Biochemist: The target is human nucleoredoxin-like protein 2 (NXNL2): MVDILGERHLVTCKGATVEAEAALQNKVVALYFAAARCAPSRDFTPLLCDFYTALVAEARRPAPFEVVFVSADGSSQEMLDFMRELHGAWLALPFHDPYRHELRKRYNVTAIPKLVIVKQNGEVITNKGRKQIRERGLACFQDWVEAADIFQNFSV

The starting antibody Fv is: VH: QVQLVQSGAEVKKPGSSVKVSCKASGGTFSAYAIHWVRQAPGQGLEWMGEIIPIFDTADYNQRFKGRVTITADESTSTAYMELSSLRSEDTAVYYCARDSEYYDYAFDIWGQGTLVTVSS VL: DIVMTQTPLSLSVTPGQPASISCRSSQSLLYSDGETYLHWYLQKPGQSPQLLIYEVSNRFSGVPDRFSGSGSGTDFTLKISRVEAEDVGVYYCMQSTEWPYTFGQGTKLEIK

In silico complex, binder last:
Amino acid sequence: MVDILGERHLVTCKGATVEAEAALQNKVVALYFAAARCAPSRDFTPLLCDFYTALVAEARRPAPFEVVFVSADGSSQEMLDFMRELHGAWLALPFHDPYRHELRKRYNVTAIPKLVIVKQNGEVITNKGRKQIRERGLACFQDWVEAADIFQNFSV
Amino acid sequence: QVQLVQSGAEVKKPGSSVKVSCKASGGTFSAYAIHWVRQAPGQGLEWMGEIIPIFDTADYNQRFKGRVTITADESTSTAYMELSSLRSEDTAVYYCARDSEYYDYAFDIWGQGTLVTVSS
Amino acid sequence: DIVMTQTPLSLSVTPGQPASISCRSSQSLLYSDGETYLHWYLQKPGQSPQLLIYEVSNRFSGVPDRFSGSGSGTDFTLKISRVEAEDVGVYYCMQSTEWPYTFGQGTKLEIK
């Protein structure tokens, strides 16, 4: 993740700060662009939460998968309320980090919710993560991990 | 069902400005980009720029830079395109169009078009 | 800017016969995510454009299966297997791989 997040800090849904490189190293990363006031974001977030929980929390060997929420909310309070209400135990860019806007531009995000699956170097595996989760469920992760440039011994 | 409804036709003098509105109904406004495309009489289509209302950011075709301003108002679900320093070559039908999540960067819904005539 | 070139610019077809429209881009439309953002629109007389084909070959909702798209890199084709009267209008290809988005000149399809 050095190429796209560098030495930035991320936040957990409970407010703890973690270093992006340590948290994301050797994982398939999903960049999640969403906002609380967007009804389609609110409809999709629980589905993503179920997907993440099955891969990470309930698996005998947790999958090398992480979600980074990139908020398009209008205030820190809206972002926090959204995370507490619907999100899984993944990470987010801090609301005040202007890099949220740079990531939107880099991945040419023109509509939300958007789930972009990226390699460690920031190359796109797929920009259709939301559609793939809806249509294929957990099976889509196998394709993502096979395309990723990570040290492996994983399977779902 | 989602619709984009544009303001009515306008006749303008050279050197003036025009502001065309595009109101979304029947769906979510803020989550999608609104694009502006124009078509001069008997001519093809030309992309002018976009706005993503939830990000409150606009990006423009460089050939219109300095003359076009694209804005959005989430509270009224309306996008606007303002073109200044009008010339006779700006006579065209102006369309707004929506970018869809499932059709990334394709325009799945178009407004009915607004004829802007620039003449002395 | 990516220049999009359509051929032919005009096409006159007997009902029931096939039609084929070519679109060529000045550079590859393959984006870094492995997708190719080439789309086709139809503008029927007096109407706004409407989406026919997105991302090279995918038919938009409600578009009849007589329409098909193909191609890669810089060369793309829209085919109509059996032209019907309702297919008259101007067909445009558009690339959205990079800004500014650009359209082909259009291909006017008429019925003989």

Where do they meet?

Structural biologist: Mostly along target loops. Numbering runs sequentially along each chain, and residues not labelled heavy or light are the target's. Heavy CDR1 makes backbone hydrogen bonds with Thr110 and Ile112, heavy CDR2 covers Ala72 and Arg104, and acidic antibody residues pair with Arg37, Lys114 and Lys128. All structures and binding effects here are computed estimates that only experiments could confirm.

Biochemist: I need a binder at least as good as the starting one. Does heavy Ala31→Ser/Asp104→Glu clear that bar?

Structural biologist: Yes, it is predicted to surpass it slightly. Heavy Ser31 keeps the backbone bond to Ile112 but leaves Cys38, and the longer heavy Glu104 still pairs with Lys114. Heavy Asp59 gains salt bridges to Arg104 and Lys105, which may help. This becomes the parent sequence, the best so far, on which new swaps are made.

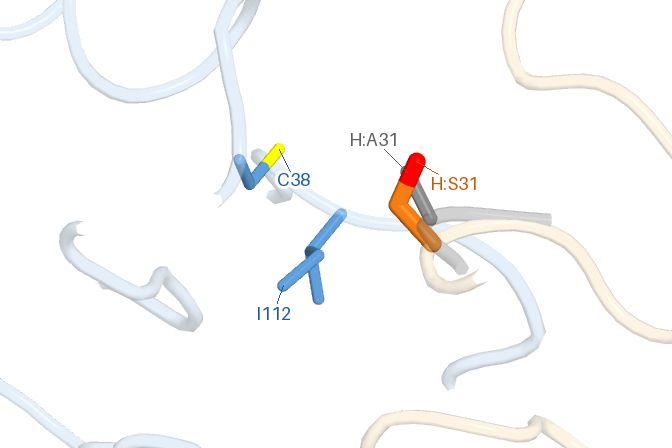
Heavy Ala31→Ser beside Cys38 and Ile112, with the old side chain gray, the new one orange and target residues blue. The close-ups each come from a single predicted structure, whose polar contacts are dashed; the discussion ignores those that don't recur across predictions.

Biochemist: Is heavy Ala33→Thr/Ile54→Tyr worse at binding than the parent sequence?

Structural biologist: Yes, far worse in the prediction, with no reliable placement on the target. Heavy Ala33 normally sits against Thr110, and heavy Ile54 among Ala35, Arg37, Ala72 and Ile112. Larger side chains may crowd these spots, though either swap could be responsible.

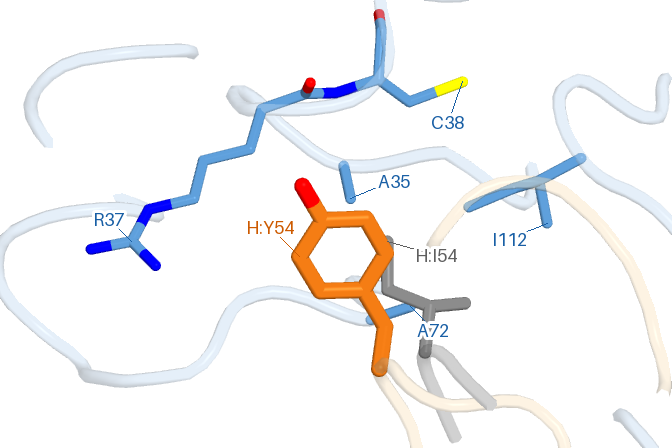
Heavy Ile54→Tyr with target Ala35, Arg37, Ala72 and Ile112.

Biochemist: How does heavy Asp56→Gly/Glu104→Asp change affinity?

Structural biologist: It is predicted to lower it sharply, leaving the binding mode uncertain. Heavy Asp56, in CDR2, has no lasting contact to lose, and aspartate at heavy 104 reaches Lys114 in the starting antibody, so the contacts don't explain this.

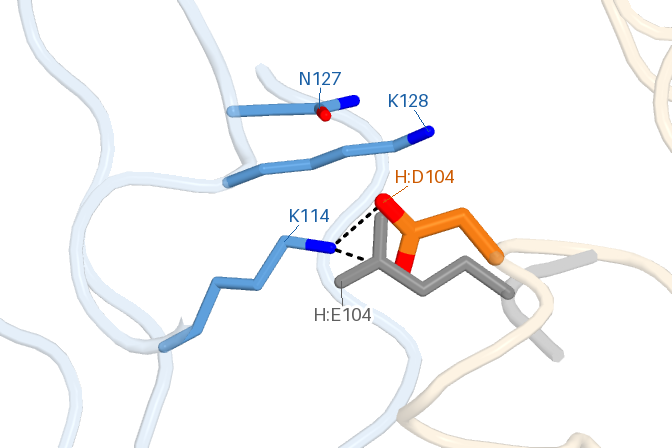
Heavy Glu104→Asp with target Lys114, Asn127 and Lys128.

Biochemist: Does heavy Asp56→Gly/Tyr105→Trp at least match the parent sequence?

Structural biologist: Yes, its computed binding is far better, and both swaps carry forward. In CDR3, heavy Trp105 keeps the tyrosine's bond to the Asn108 backbone and its contact with Thr110. It gives up hydrogen bonds to Lys114 and Asn127 and lies against Asn127 instead. The broader ring plausibly covers this loop better, although heavy Gly56 could contribute without touching the target.

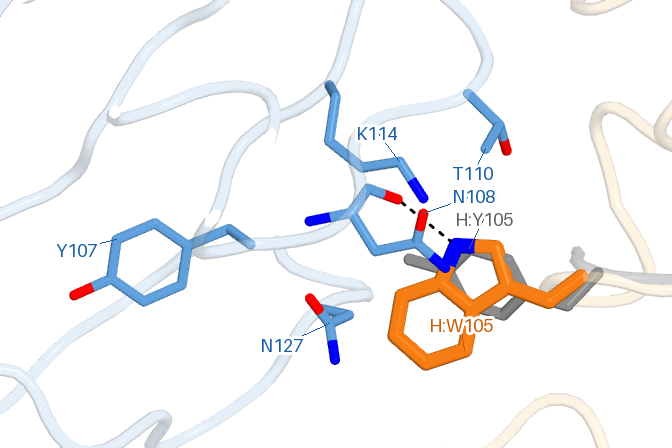
Heavy Tyr105→Trp with target Asn108, Thr110, Lys114 and Asn127.

Biochemist: Is heavy Phe55→Tyr/Glu104→His with light Trp99→Gln a weaker binder?

Structural biologist: No, the predictions are comparable, and the parent sequence stays. Heavy Tyr55 fills the same place as phenylalanine, heavy His104 trades the Lys114 salt bridge for contact with Lys128, and light Gln99 lets go of Asn108. New contacts elsewhere in heavy CDR3 may compensate.

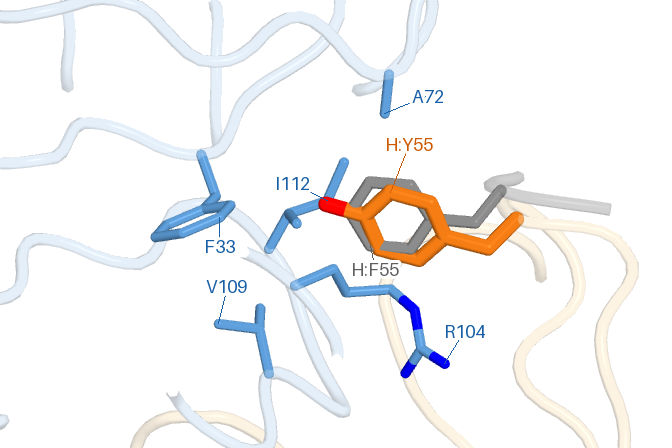
Heavy Phe55→Tyr with target Ala72, Arg104 and Ile112.

Biochemist: What does heavy Glu104→Asp with light Thr97→Ile/Trp99→Leu do to affinity?

Structural biologist: It is expected to raise it, giving a new parent sequence. Heavy Asp104 pairs with both Lys114 and Lys128, perhaps outweighing the Asn108 hydrogen bond lost at light 99. Light Ile97, also in CDR3, makes no steady contact. Heavy Gly56 and heavy Asp104 now coexist, so their earlier poor result seems to depend on the surrounding sequence.

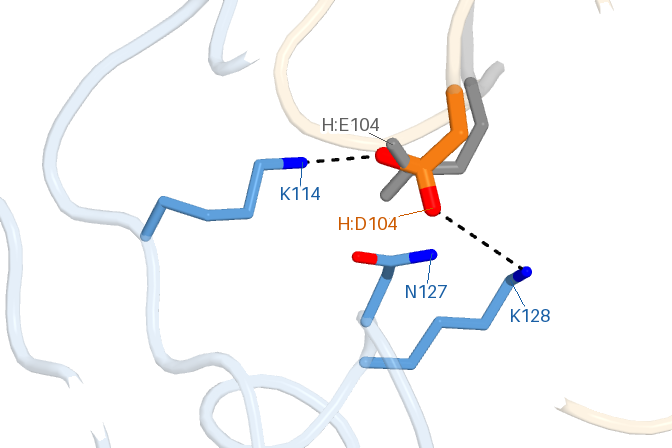
Heavy Glu104→Asp with target Lys114, Asn127 and Lys128.

Biochemist: Does light Ile97→Thr/Leu99→Tyr/Tyr101→Trp clear the new bar?

Structural biologist: No, it is predicted to fall short. Light Tyr99 gains a hydrogen bond to Asn108, but light Trp101 loses one and only grazes that residue. The hydroxyl of light Tyr101 may matter, though this trial doesn't isolate it.

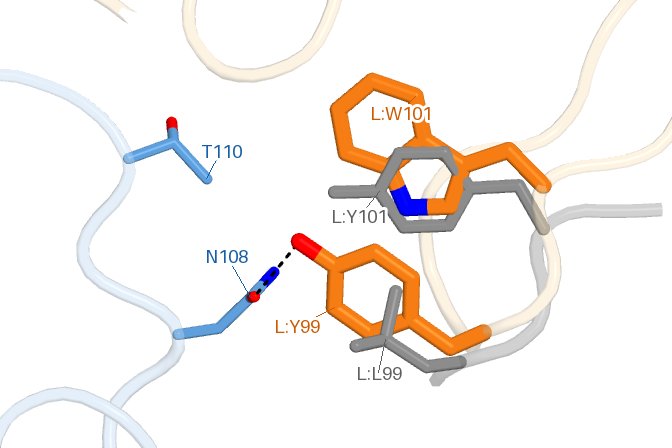
Light Leu99→Tyr/Tyr101→Trp with target Asn108 and Thr110.

Biochemist: Is heavy Trp105→Phe worse than the parent sequence?

Structural biologist: Yes, modelled binding is far worse, and the antibody finds no dependable position. Tryptophan and tyrosine here both donate a hydrogen bond to the Asn108 backbone. Phenylalanine cannot, which suggests that an aromatic ring alone is insufficient.

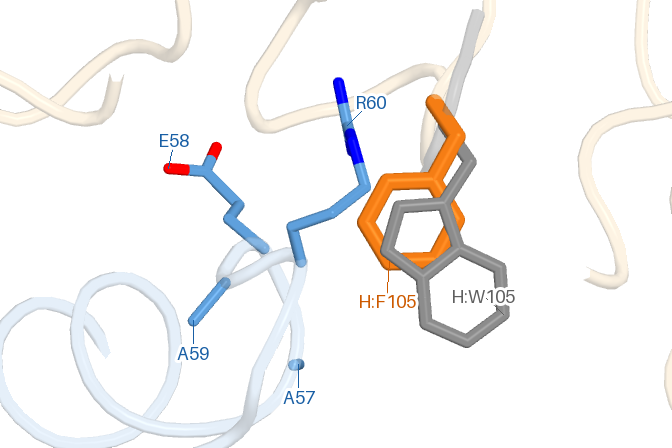
Heavy Trp105→Phe, with the old binder overlaid on the new pose, beside target Ala57, Glu58, Ala59 and Arg60.

Biochemist: How does heavy Tyr102→Glu/Tyr103→Gly with light Ile97→Thr/Leu99→Trp change affinity?

Structural biologist: Predicted affinity rises, and all four swaps are kept. Where leucine only brushes Asn108, the restored light Trp99 hydrogen-bonds to it and also rests on Lys105. The other new residues make no stable contact, and the departing tyrosines have little or none to lose. Changes in loop flexibility or charge could also contribute.

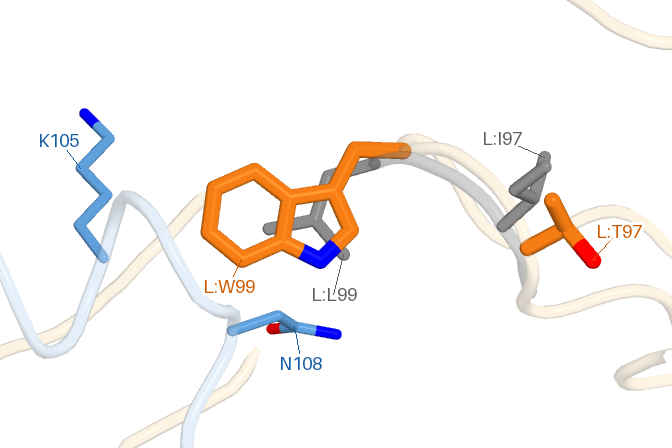
Light Ile97→Thr/Leu99→Trp with target Lys105 and Asn108.

Biochemist: Is heavy Gly103→Ser with light Trp99→Tyr at least as good?

Structural biologist: No, its computed binding is weaker. Light Tyr99 holds Asn108 but misses Lys105, possibly because its ring is smaller. Heavy Ser103 stays off the target, though it might alter the loop's shape.

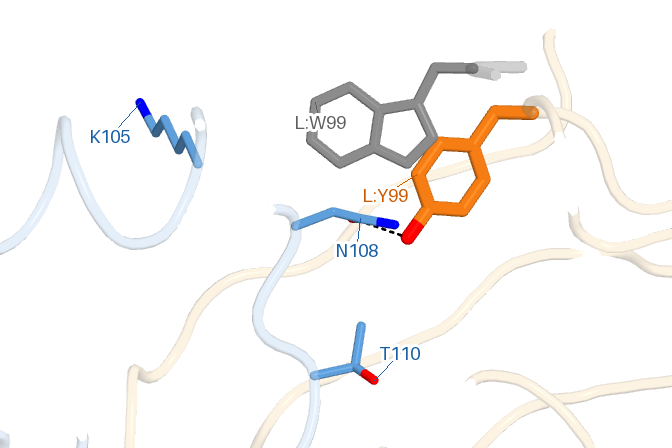
Light Trp99→Tyr with target Lys105, Asn108 and Thr110.

Biochemist: Does heavy Thr28→Asp/Ile54→Val/Phe55→Trp bind less well?

Structural biologist: No, it is predicted to be comparable, so the parent sequence stands. Heavy Trp55 leaves Ile112 but extends to Val70, Ser71, Arg100 and His101, while heavy Asp28 meets Pro40. Heavy Val54 loses Ala35 and heavy Thr57 loses its bond to Arg104, so gains and losses may cancel.

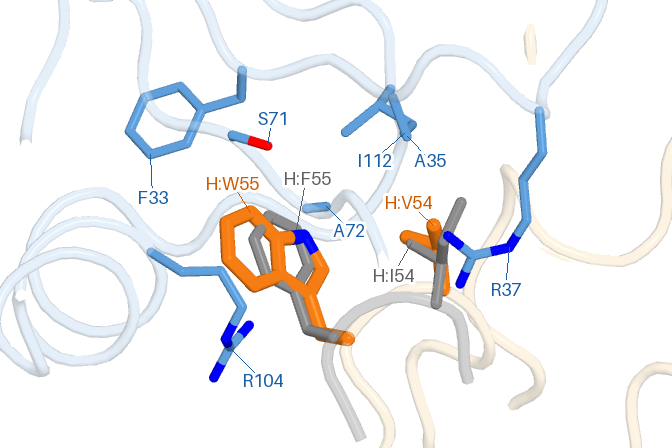
Heavy Ile54→Val/Phe55→Trp with target Phe33, Ala35, Arg37, Ala72 and Arg104.

Biochemist: What effect does heavy Gly27→Tyr have on affinity?

Structural biologist: Probably little, by the prediction, and it isn't kept. Neither residue at this CDR1 position engages the target, despite some shifts in contacts elsewhere.

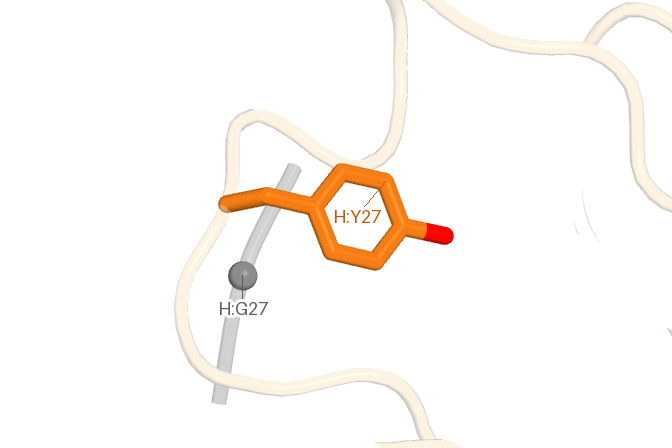
Heavy Gly27→Tyr, with no target residue near enough to draw.

Biochemist: Does light Tyr37→Gln measure up to the parent sequence?

Structural biologist: No, it is predicted to fall far short. Light Tyr37, in CDR1, only skims Asn127 and Lys128, so losing that contact hardly explains the drop. Heavy CDR2 also loses contacts, including a salt bridge to Arg104, hinting that the tyrosine helps position the binding loops.

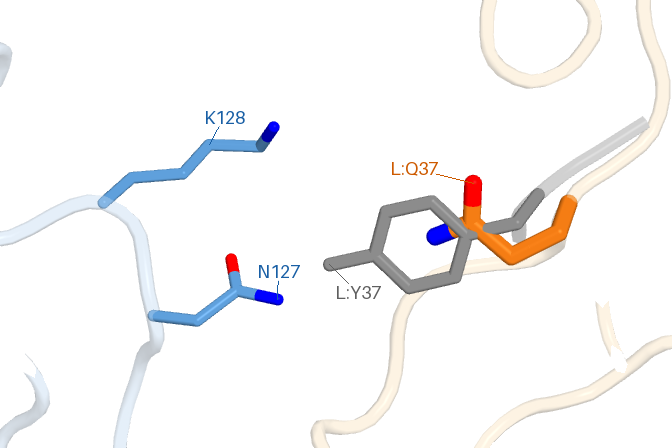
Light Tyr37→Gln with target Asn127 and Lys128.

Biochemist: Is heavy Thr28→Asp/Ile52→Leu/Phe55→Trp worse at binding?

Structural biologist: No, it is modelled as better and becomes the parent sequence. Heavy Trp55 again spreads to Val70, Ser71 and Arg100, now hydrogen-bonding to His101. Heavy Leu52 keeps isoleucine's contacts with Arg104 and Thr110, and heavy Asp28 scarcely reaches Pro40. The earlier trial with heavy Trp55 differs only at heavy 52 and 54, so those neighbours appear to matter.

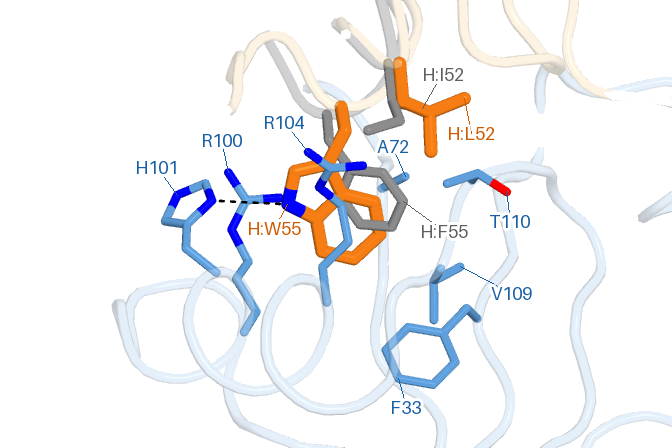
Heavy Ile52→Leu/Phe55→Trp with target Phe33, Arg100, His101, Arg104 and Thr110.

Biochemist: How does heavy Ser31→Phe/Trp55→Gln change affinity?

Structural biologist: It is expected to stay about level, and the parent sequence remains. Heavy Gln55 keeps the His101 bond and Arg104 contact but sheds the ring's other packing. Heavy Phe31 adds packing against Arg37, Cys38 and Ile112, which may offset that.

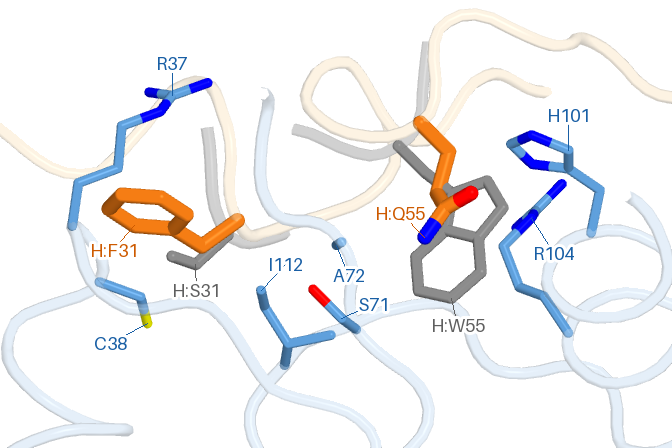
Heavy Ser31→Phe/Trp55→Gln with target Arg37, Cys38, His101, Arg104 and Ile112.

Biochemist: Which design comes out best overall?

Structural biologist: This one: VH: QVQLVQSGAEVKKPGSSVKVSCKASGGDFSSYAIHWVRQAPGQGLEWMGEILPIWGTADYNQRFKGRVTITADESTSTAYMELSSLRSEDTAVYYCARDSEEGDWAFDIWGQGTLVTVSS VL: DIVMTQTPLSLSVTPGQPASISCRSSQSLLYSDGETYLHWYLQKPGQSPQLLIYEVSNRFSGVPDRFSGSGSGTDFTLKISRVEAEDVGVYYCMQSTEWPYTFGQGTKLEIK

It carries heavy Thr28→Asp/Ala31→Ser/Ile52→Leu/Phe55→Trp/Asp56→Gly/Tyr102→Glu/Tyr103→Gly/Tyr105→Trp with the original light chain. Its predicted binding is far better than the starting antibody's, and its interface is modelled with confidence.

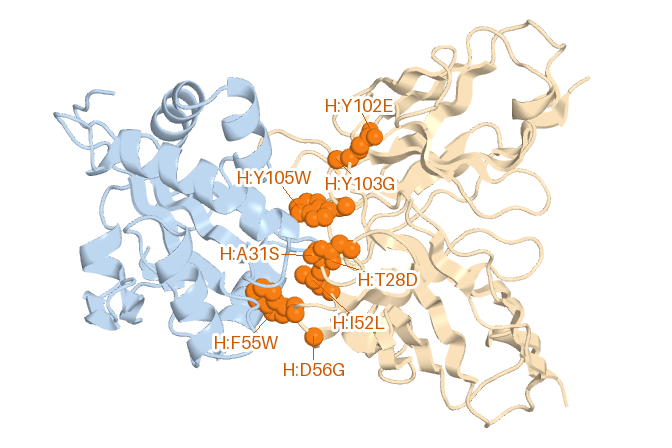
The whole final complex, with the target pale blue, the binder pale orange and side chains that differ from the start as orange spheres.

Biochemist: So what does this target want from a binder?

Structural biologist: The predictions favor aromatics that also hydrogen-bond: heavy Trp105, light Trp99 and light Tyr101 around Asn108, and heavy Trp55 at His101, flanked by aliphatic heavy Leu52 and heavy Ile54. They favor acids facing the basic residues, with heavy Asp104 between Lys114 and Lys128, and heavy Glu50 and heavy Asp59 at Arg104. Heavy 31 and 33 supply backbone bonds to Ile112 and Thr110, with heavy 31 accepting varied side chains.

They argue against phenylalanine at heavy 105 and glutamine at light 37. Less certainly, because those trials combine swaps, they disfavor tyrosine at light 99, tryptophan at light 101, and enlarging heavy 33 and 54 together.